User: The target is translation initiation factor IF-1: MTTPNTIEVEGTIVTILPGTMFRVELDEGQHQVLAHISGKMRKHFVRLTCGDRVKLEMSPHDLTKARILYRLDRPSQDHRPARRSQRFRRGGRKP

The starting design is an 82-residue minibinder: SPENTREILRILVETFEKFNQVFQEADEGKLLAFKRELYRLIREAKEKAKKAPEFRALVVFLRILLRQTKEKIREVRRAAAQ

A model of the two together, with the target as the first chain:
């Protein structure tokens, strides 16, 4: 049984940087992190643009950096409250 | 400030360890107690951030933990209702 040393969070890409890096604004507050894509994303040639939503992995030891795990599906113009029945799509489902 | 940096790191490490423990145990009572502790820590960090902006990142991290703790409490309550 291992204690996790990172936490998964969500954010929005605000700037594309050289070297497959991105500035991402976290959903919690006005905090931006410098993020790089994971090897899985690089391997799958996932394209990220400004405004894309992403799942990130952060360490409590450095709150300025993160790793992008995957791009989140965007709900199209969704004006209804989020349904609880979407529980199986919570982050952390994919390693 | 090096003193502030040490304080922030201590809070981060200790709080994240408690977070992991209460998530693993999945006990509603302990999760609720941890939620109350997070509110207290956030309030204190926000006060410190007024004079020392390095505490702003701590506030954000604590809010992330709070949101996930609230979600875990819902999850535990749903499981108990089955």
């Amino acid at each position: 049984m291992t204690t996790p040393n990172t936490i998964e969070v969500e954010g929005t890409i605000v700037t594309i940087l050289p070297g497959t890096m991105f500035r991402v604004e976290l959903d919690e507050g006005q905090h931006q992190v410098l993020a790089h894509i994971s090897g899985k994303m690089r391997k799958h040639f996932v394209r990220l643009t400004c405004g894309d939503r992403v799942k990130l992995e952060m360490s409590p030891h450095d709150l300025t950096k993160a790793r992008i795990l995957y791009r989140l599906d965007r709900p199209s113009q969704d004006h209804r409250p989020a349904r609880r029945s979407q529980r199986f799509r919570r982050g952390g489902r994919k390693p | 400030s090096p003193e502030n940096t040490r304080e922030i790191l201590r809070i981060l490490v200790e709080t994240f360890e408690k977070f992991n423990q209460v998530f693993q145990e999945a006990d509603e009572g302990k999760l609720l107690a941890f939620k109350r502790e997070l509110y207290r820590l956030i309030r204190e960090a926000k006060e410190k951030a007024k004079k020392a902006p390095e505490f702003r990142a701590l506030v954000v991290f604590l809010r992330i933990l709070l949101r996930q703790t609230k979600e875990k409490i819902r999850e535990v309550r749903r499981a108990a209702a089955q």

How does it sit on the target?

Advisor: It uses its first and third helices. From helix 1, Leu12 and Phe16 meet the target's loop around Pro60, while Phe16, Phe19, Asn20 and Gln24 line the target's N-terminal stretch up to Ile7. Helix 3 covers the target's strand residues Ile7, Val9 and His31 and loop residues Glu28, Pro60 and Leu63, with binder Arg67 forming a salt bridge to Glu28. All structures and outcomes here are computed predictions, and real binding may differ.

User: What does Glu71Lys do in the binder?

Advisor: Glu71, on helix 3, has no lasting contact with the target. The mutant is predicted to bind about as well as the start, which remains the incumbent, the best design so far. Lysine finds no steady partner either, which probably explains why reversing the charge matters little.

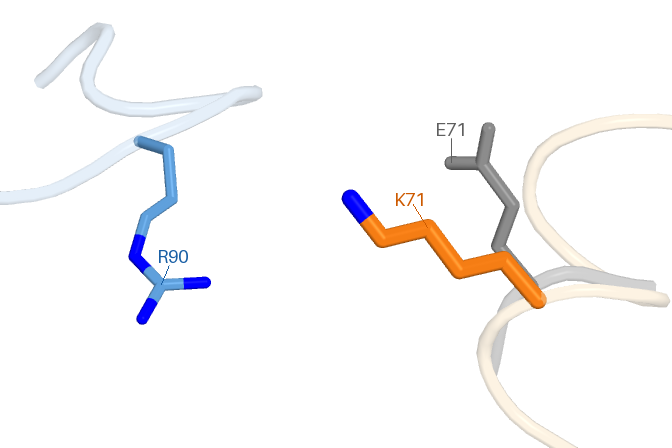
Glu71Lys is shown near target Arg90, with the old side chain gray, the new one orange and the target blue. The close-ups each come from a single predicted structure, whose polar contacts are dashed; the description keeps to bonds found in a majority of the models.

User: And Glu71Arg?

Advisor: Replacing the same unengaged glutamate leaves predicted binding essentially unchanged. Arginine only grazes target Glu10, apparently too lightly for the opposite charges to help.

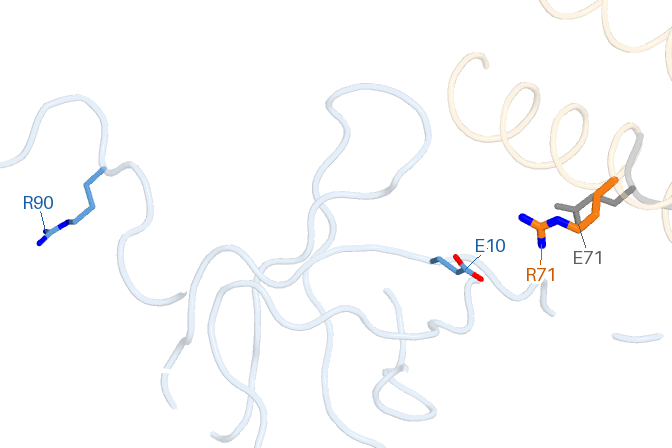
Glu71Arg is shown with target Glu10 and Arg90.

User: What about Ile64Arg?

Advisor: Ile64, on helix 3, rests against target Val9 and Glu28. This mutant is predicted to bind far worse. It has no reliable placement, so its contacts are unknown, but a long, charged side chain plausibly fits poorly against the nonpolar valine.

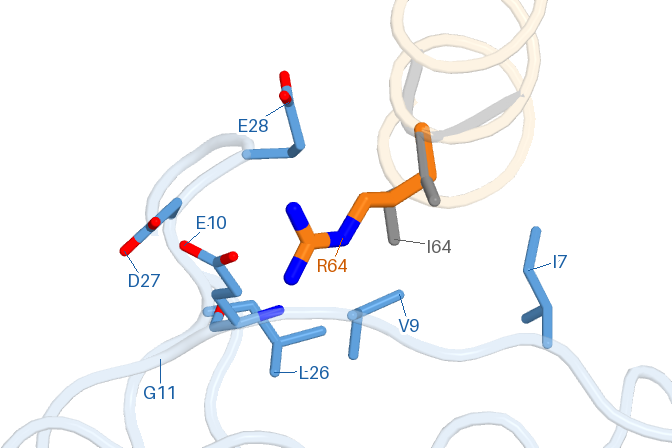
Ile64Arg is laid onto the incumbent's pose, near target Ile7, Val9, Leu26 and Glu28.

User: How does Gln24Trp fare?

Advisor: Gln24, on helix 1, touches target Met1. With tryptophan there, the design is predicted to bind worse, and its position on the target becomes uncertain. The large ring may be hard to accommodate beside the target's N-terminus.

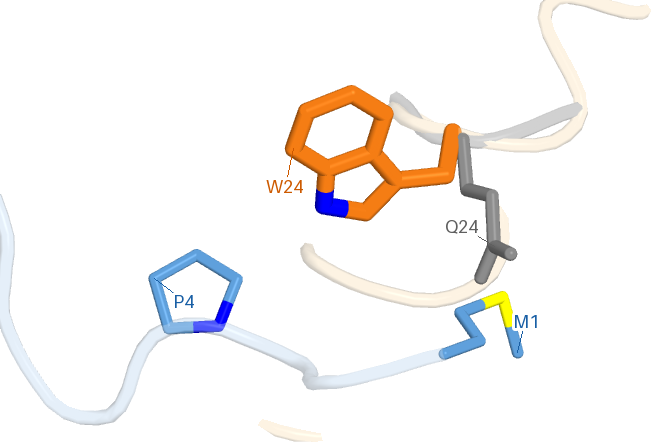
Gln24Trp appears with target Met1 and Pro4.

User: What happens with Phe19Tyr?

Advisor: Phe19, on helix 1, lies against target Ile7. The prediction is for worse binding, with no dependable arrangement of the complex. Tyrosine adds only a hydroxyl, so the cost may come from putting a polar group in a hydrophobic spot.

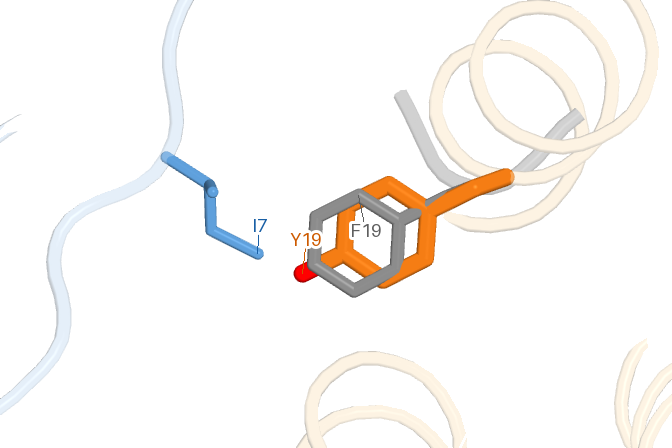
Phe19Tyr is shown beside target Ile7.

User: And Asn20Ile?

Advisor: Asn20, on helix 1, touches target Thr3 and Pro4 and hydrogen-bonds to the backbone of Pro4. The mutant is predicted to bind worse. Its pose is unresolved, but an isoleucine side chain cannot make that hydrogen bond, which may help hold the target's N-terminal loop.

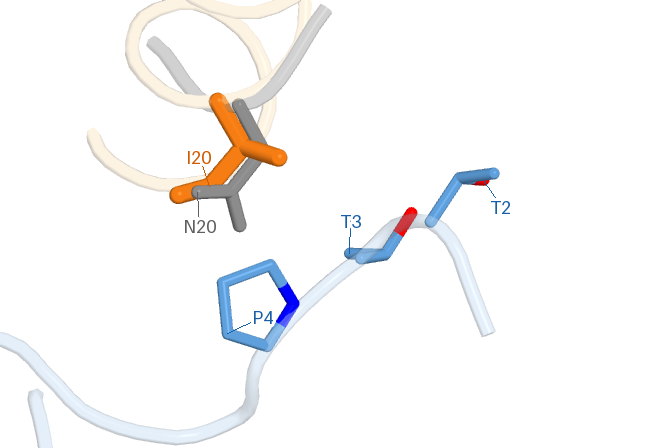
Asn20Ile is drawn with target Thr2, Thr3 and Pro4.

User: What does Arg63Lys change?

Advisor: Arg63, on helix 3, just brushes target Glu28. Predicted binding stays about level. Lysine keeps both the positive charge and the faint contact, so the two seem interchangeable here.

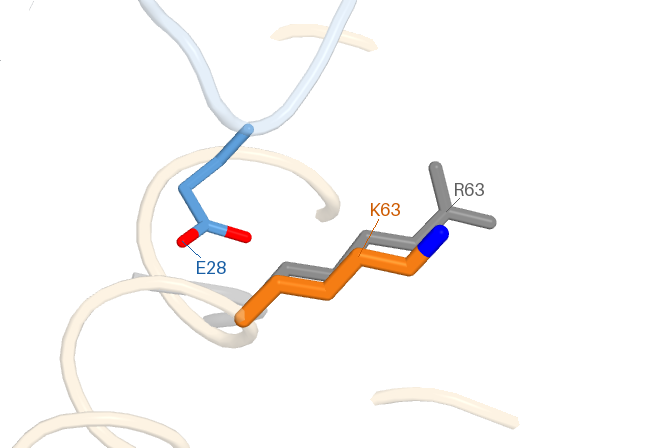
Arg63Lys appears beside target Glu28.

User: What about Leu9Arg?

Advisor: Leu9, on helix 1, makes glancing contact with target His61. This mutant is predicted to bind better and becomes the incumbent, so Arg9 is carried forward. The arginine has no steady partner on the target, and the contacts do not explain the gain. A charged residue may simply suit this edge position better than a greasy one.

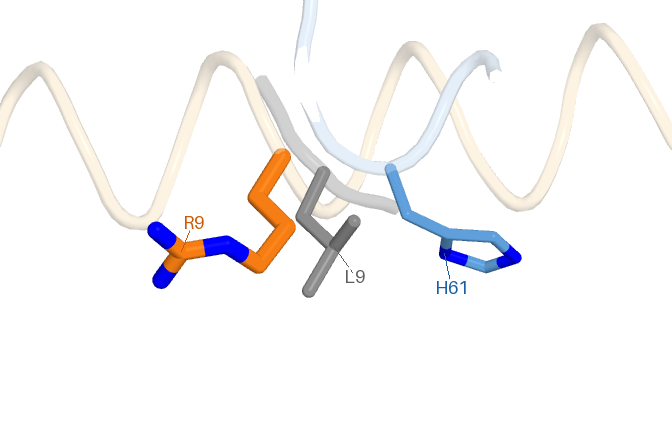
Leu9Arg is shown with target His61.

User: How does Leu12Ser compare?

Advisor: In the incumbent, Leu12 on helix 1 leans on target Leu63. With serine, the design is predicted to bind far better, and it takes over as incumbent, carrying both substitutions. Ser12 touches target Pro60 and Leu63 and hydrogen-bonds to the backbone of Pro60. Binder Arg9 now meets target His61, and binder Val13 meets both Pro60 and His61. The small side chain probably lets the helix settle closer to this loop, while its hydroxyl secures the backbone.

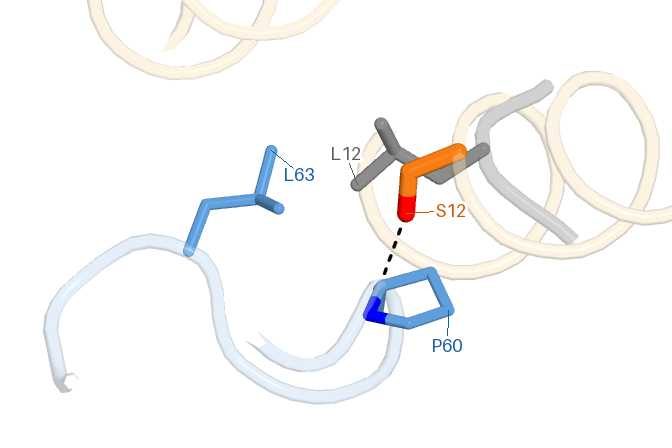
Leu12Ser is drawn with target Pro60 and Leu63.

User: What happens with Phe16Leu?

Advisor: Phe16, on helix 1, spans target Pro4, Asn5, Thr6, Ile7 and Pro60. Far worse binding is predicted. Leucine keeps only Asn5 and Pro60. Elsewhere, binder Phe19, Val60 and Phe61 lose target Ile7, Gly29 and Pro60, respectively. The broad aromatic ring seems to bridge the target's N-terminal stretch and Pro60 loop in a way the smaller leucine cannot.

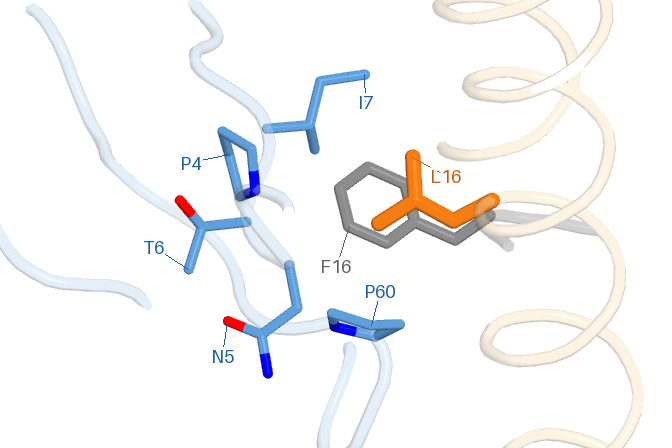
Phe16Leu appears among target Pro4, Asn5, Thr6, Ile7 and Pro60.

User: And Ser12Met?

Advisor: Ser12 sits against target Pro60 and Leu63, bonded to the proline's backbone. The mutant is predicted to bind far worse, and no trustworthy pose emerges. Like leucine, methionine is larger than serine and lacks its hydroxyl, although these variants do not separate the effect of size from that of hydrogen bonding.

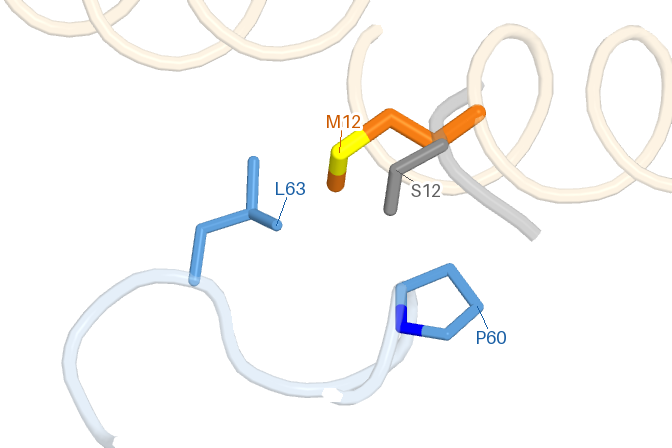
Ser12Met is shown with target Pro60 and Leu63.

User: What does Arg63Met do?

Advisor: In the incumbent, Arg63 lies against target Glu28. The substitution makes no appreciable difference to predicted binding and is not kept. Methionine also rests on Glu28, though binder Val60 loses touch with that residue. A positive charge appears unnecessary at position 63.

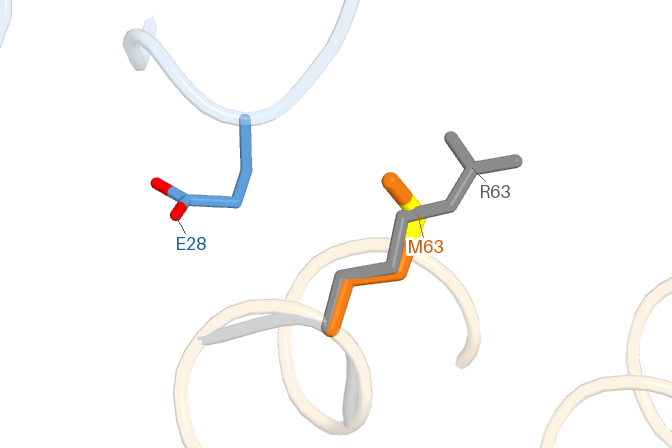
Arg63Met is shown beside target Glu28, with the old binder laid onto the new pose.

User: And Arg56Gln?

Advisor: Arg56, on helix 3, only skims target Gln30. The mutant is predicted to bind much like the incumbent, which stays. Glutamine skims the same residue, suggesting a peripheral position that contributes little.

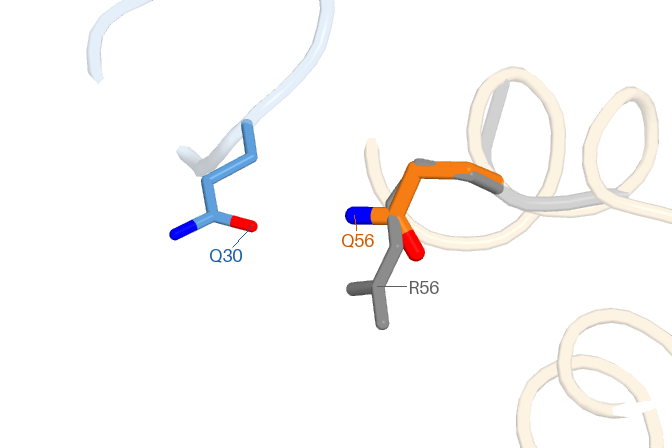
Arg56Gln appears with target Gln30.

User: How does Val60Tyr fare?

Advisor: Binder Val60, on helix 3, nestles among target Leu26, Glu28, Gly29 and His31. The tyrosine version is predicted to bind worse. Its ring retains only Leu26 and His31, while binder Arg63 and Ile64 lose target Glu28 and binder Phe19 loses target Ile7. The added bulk probably shifts the binder out of its close fit.

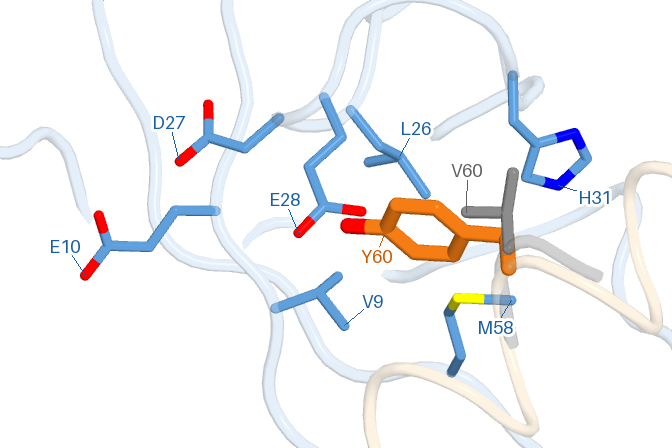
Val60Tyr is drawn with target residues including Leu26, Glu28, His31 and Met58.

User: What about Val60Phe?

Advisor: This replaces the same valine, set against the target between Leu26 and His31. It too is predicted to bind worse than the incumbent. Phenylalanine touches Leu26, Glu28 and His31, but binder Phe19, Ala57 and Arg63 part from target Ile7, His31 and Glu28, respectively. Since both rings fall short, size is a likelier cause than tyrosine's hydroxyl.

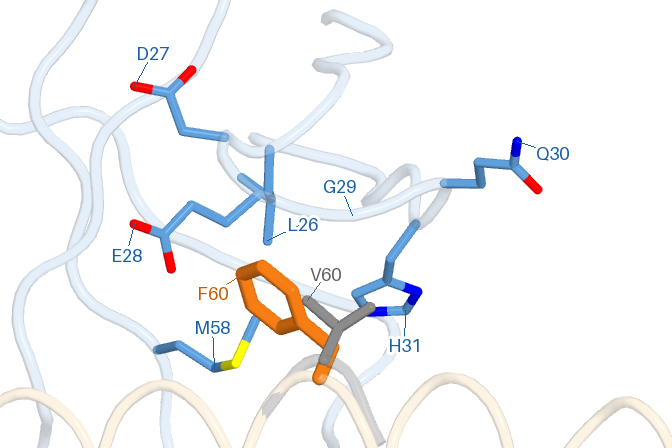
Val60Phe is shown with target Leu26 through His31 and Met58.

User: What happens with Ile64Lys?

Advisor: Ile64 now contacts target Ile7, Val9 and Glu28. Predicted binding is worse with lysine. It reaches the same residues, but binder Gln68 loses its hydrogen bond to the backbone of target Glu8, and binder Phe19 and Arg63 lose target Ile7 and Glu28. As with arginine, the nearby glutamate apparently does not compensate for placing a charge on a hydrophobic strand surface.

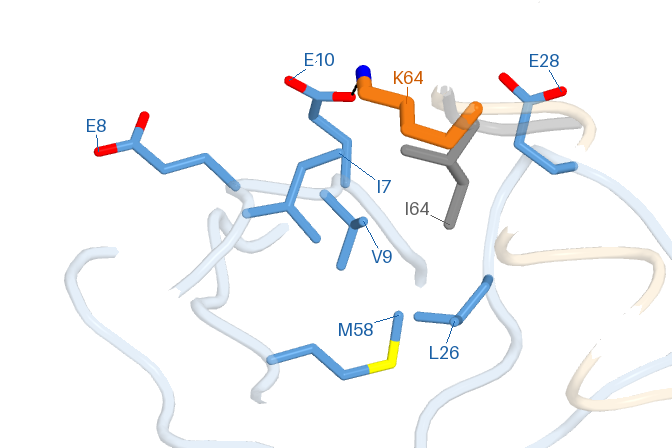
Ile64Lys appears with target residues including Ile7, Glu8, Val9 and Glu28.

User: And Leu65Ser?

Advisor: Leu65, on helix 3, presses against target Ile7. The mutant is predicted to bind far worse. Serine hardly reaches Ile7, and binder Asn20 and Val60 lose target Thr3 and Gly29, respectively. Leucine likely completes the hydrophobic cluster around Ile7 and may also support the binder's own fold.

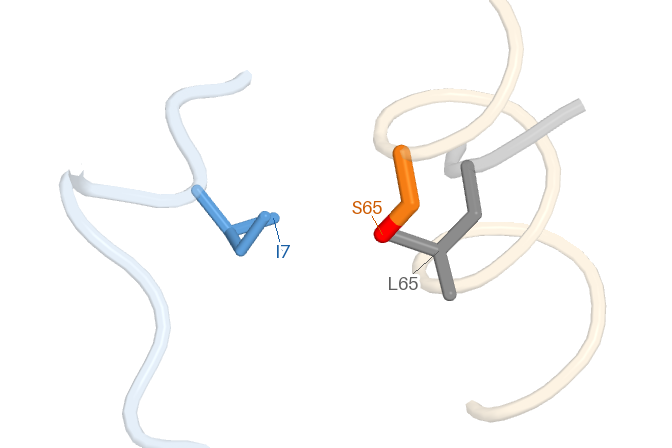
Leu65Ser is shown beside target Ile7.

User: Which design comes out on top?

Advisor: The one carrying Leu9Arg and Leu12Ser, which is predicted to bind far better than the start, with a confidently modelled interface.

Its sequence is: SPENTREIRRISVETFEKFNQVFQEADEGKLLAFKRELYRLIREAKEKAKKAPEFRALVVFLRILLRQTKEKIREVRRAAAQ

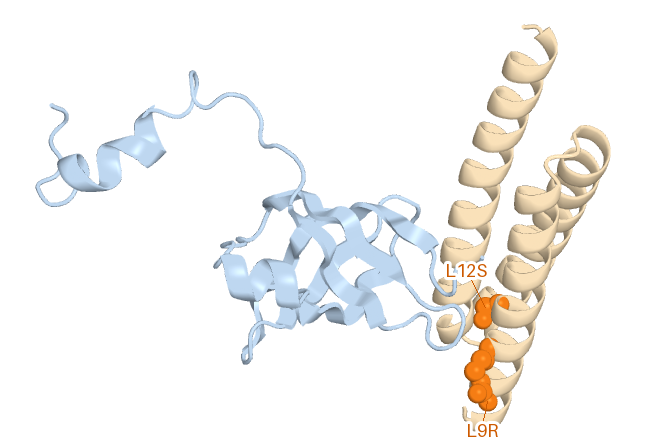
The whole complex shows the target in pale blue and the binder in pale orange, with the Leu9Arg and Leu12Ser side chains as orange spheres.

User: So what does this target want from a binder?

Advisor: The predictions favor a hydrophobic center around target Ile7, Val9 and Pro60. On the binder, that means phenylalanine at 16 and 19, isoleucine at 64 and leucine at 65, with a compact valine at 60 facing the target's Glu28 loop. Binder Phe61 also belongs to this center, though no mutant tests it.

Around the center, they favor polar side chains that can bond to the target's backbone: a small serine at 12 for target Pro60, and asparagine at 20 for target Pro4. Binder Gln68 and Arg67 add a backbone hydrogen bond and a salt bridge, but neither is varied. Arginine is preferred to leucine at binder position 9, for unclear reasons, while 56, 63 and 71 tolerate the substitutions tried.

The predictions argue against large nonpolar residues at binder position 12, aromatic rings at 60 and positive charge at 64. They also disfavor shrinking 16 or 65, adding a hydroxyl at 19, removing the amide at 20 and placing tryptophan at 24.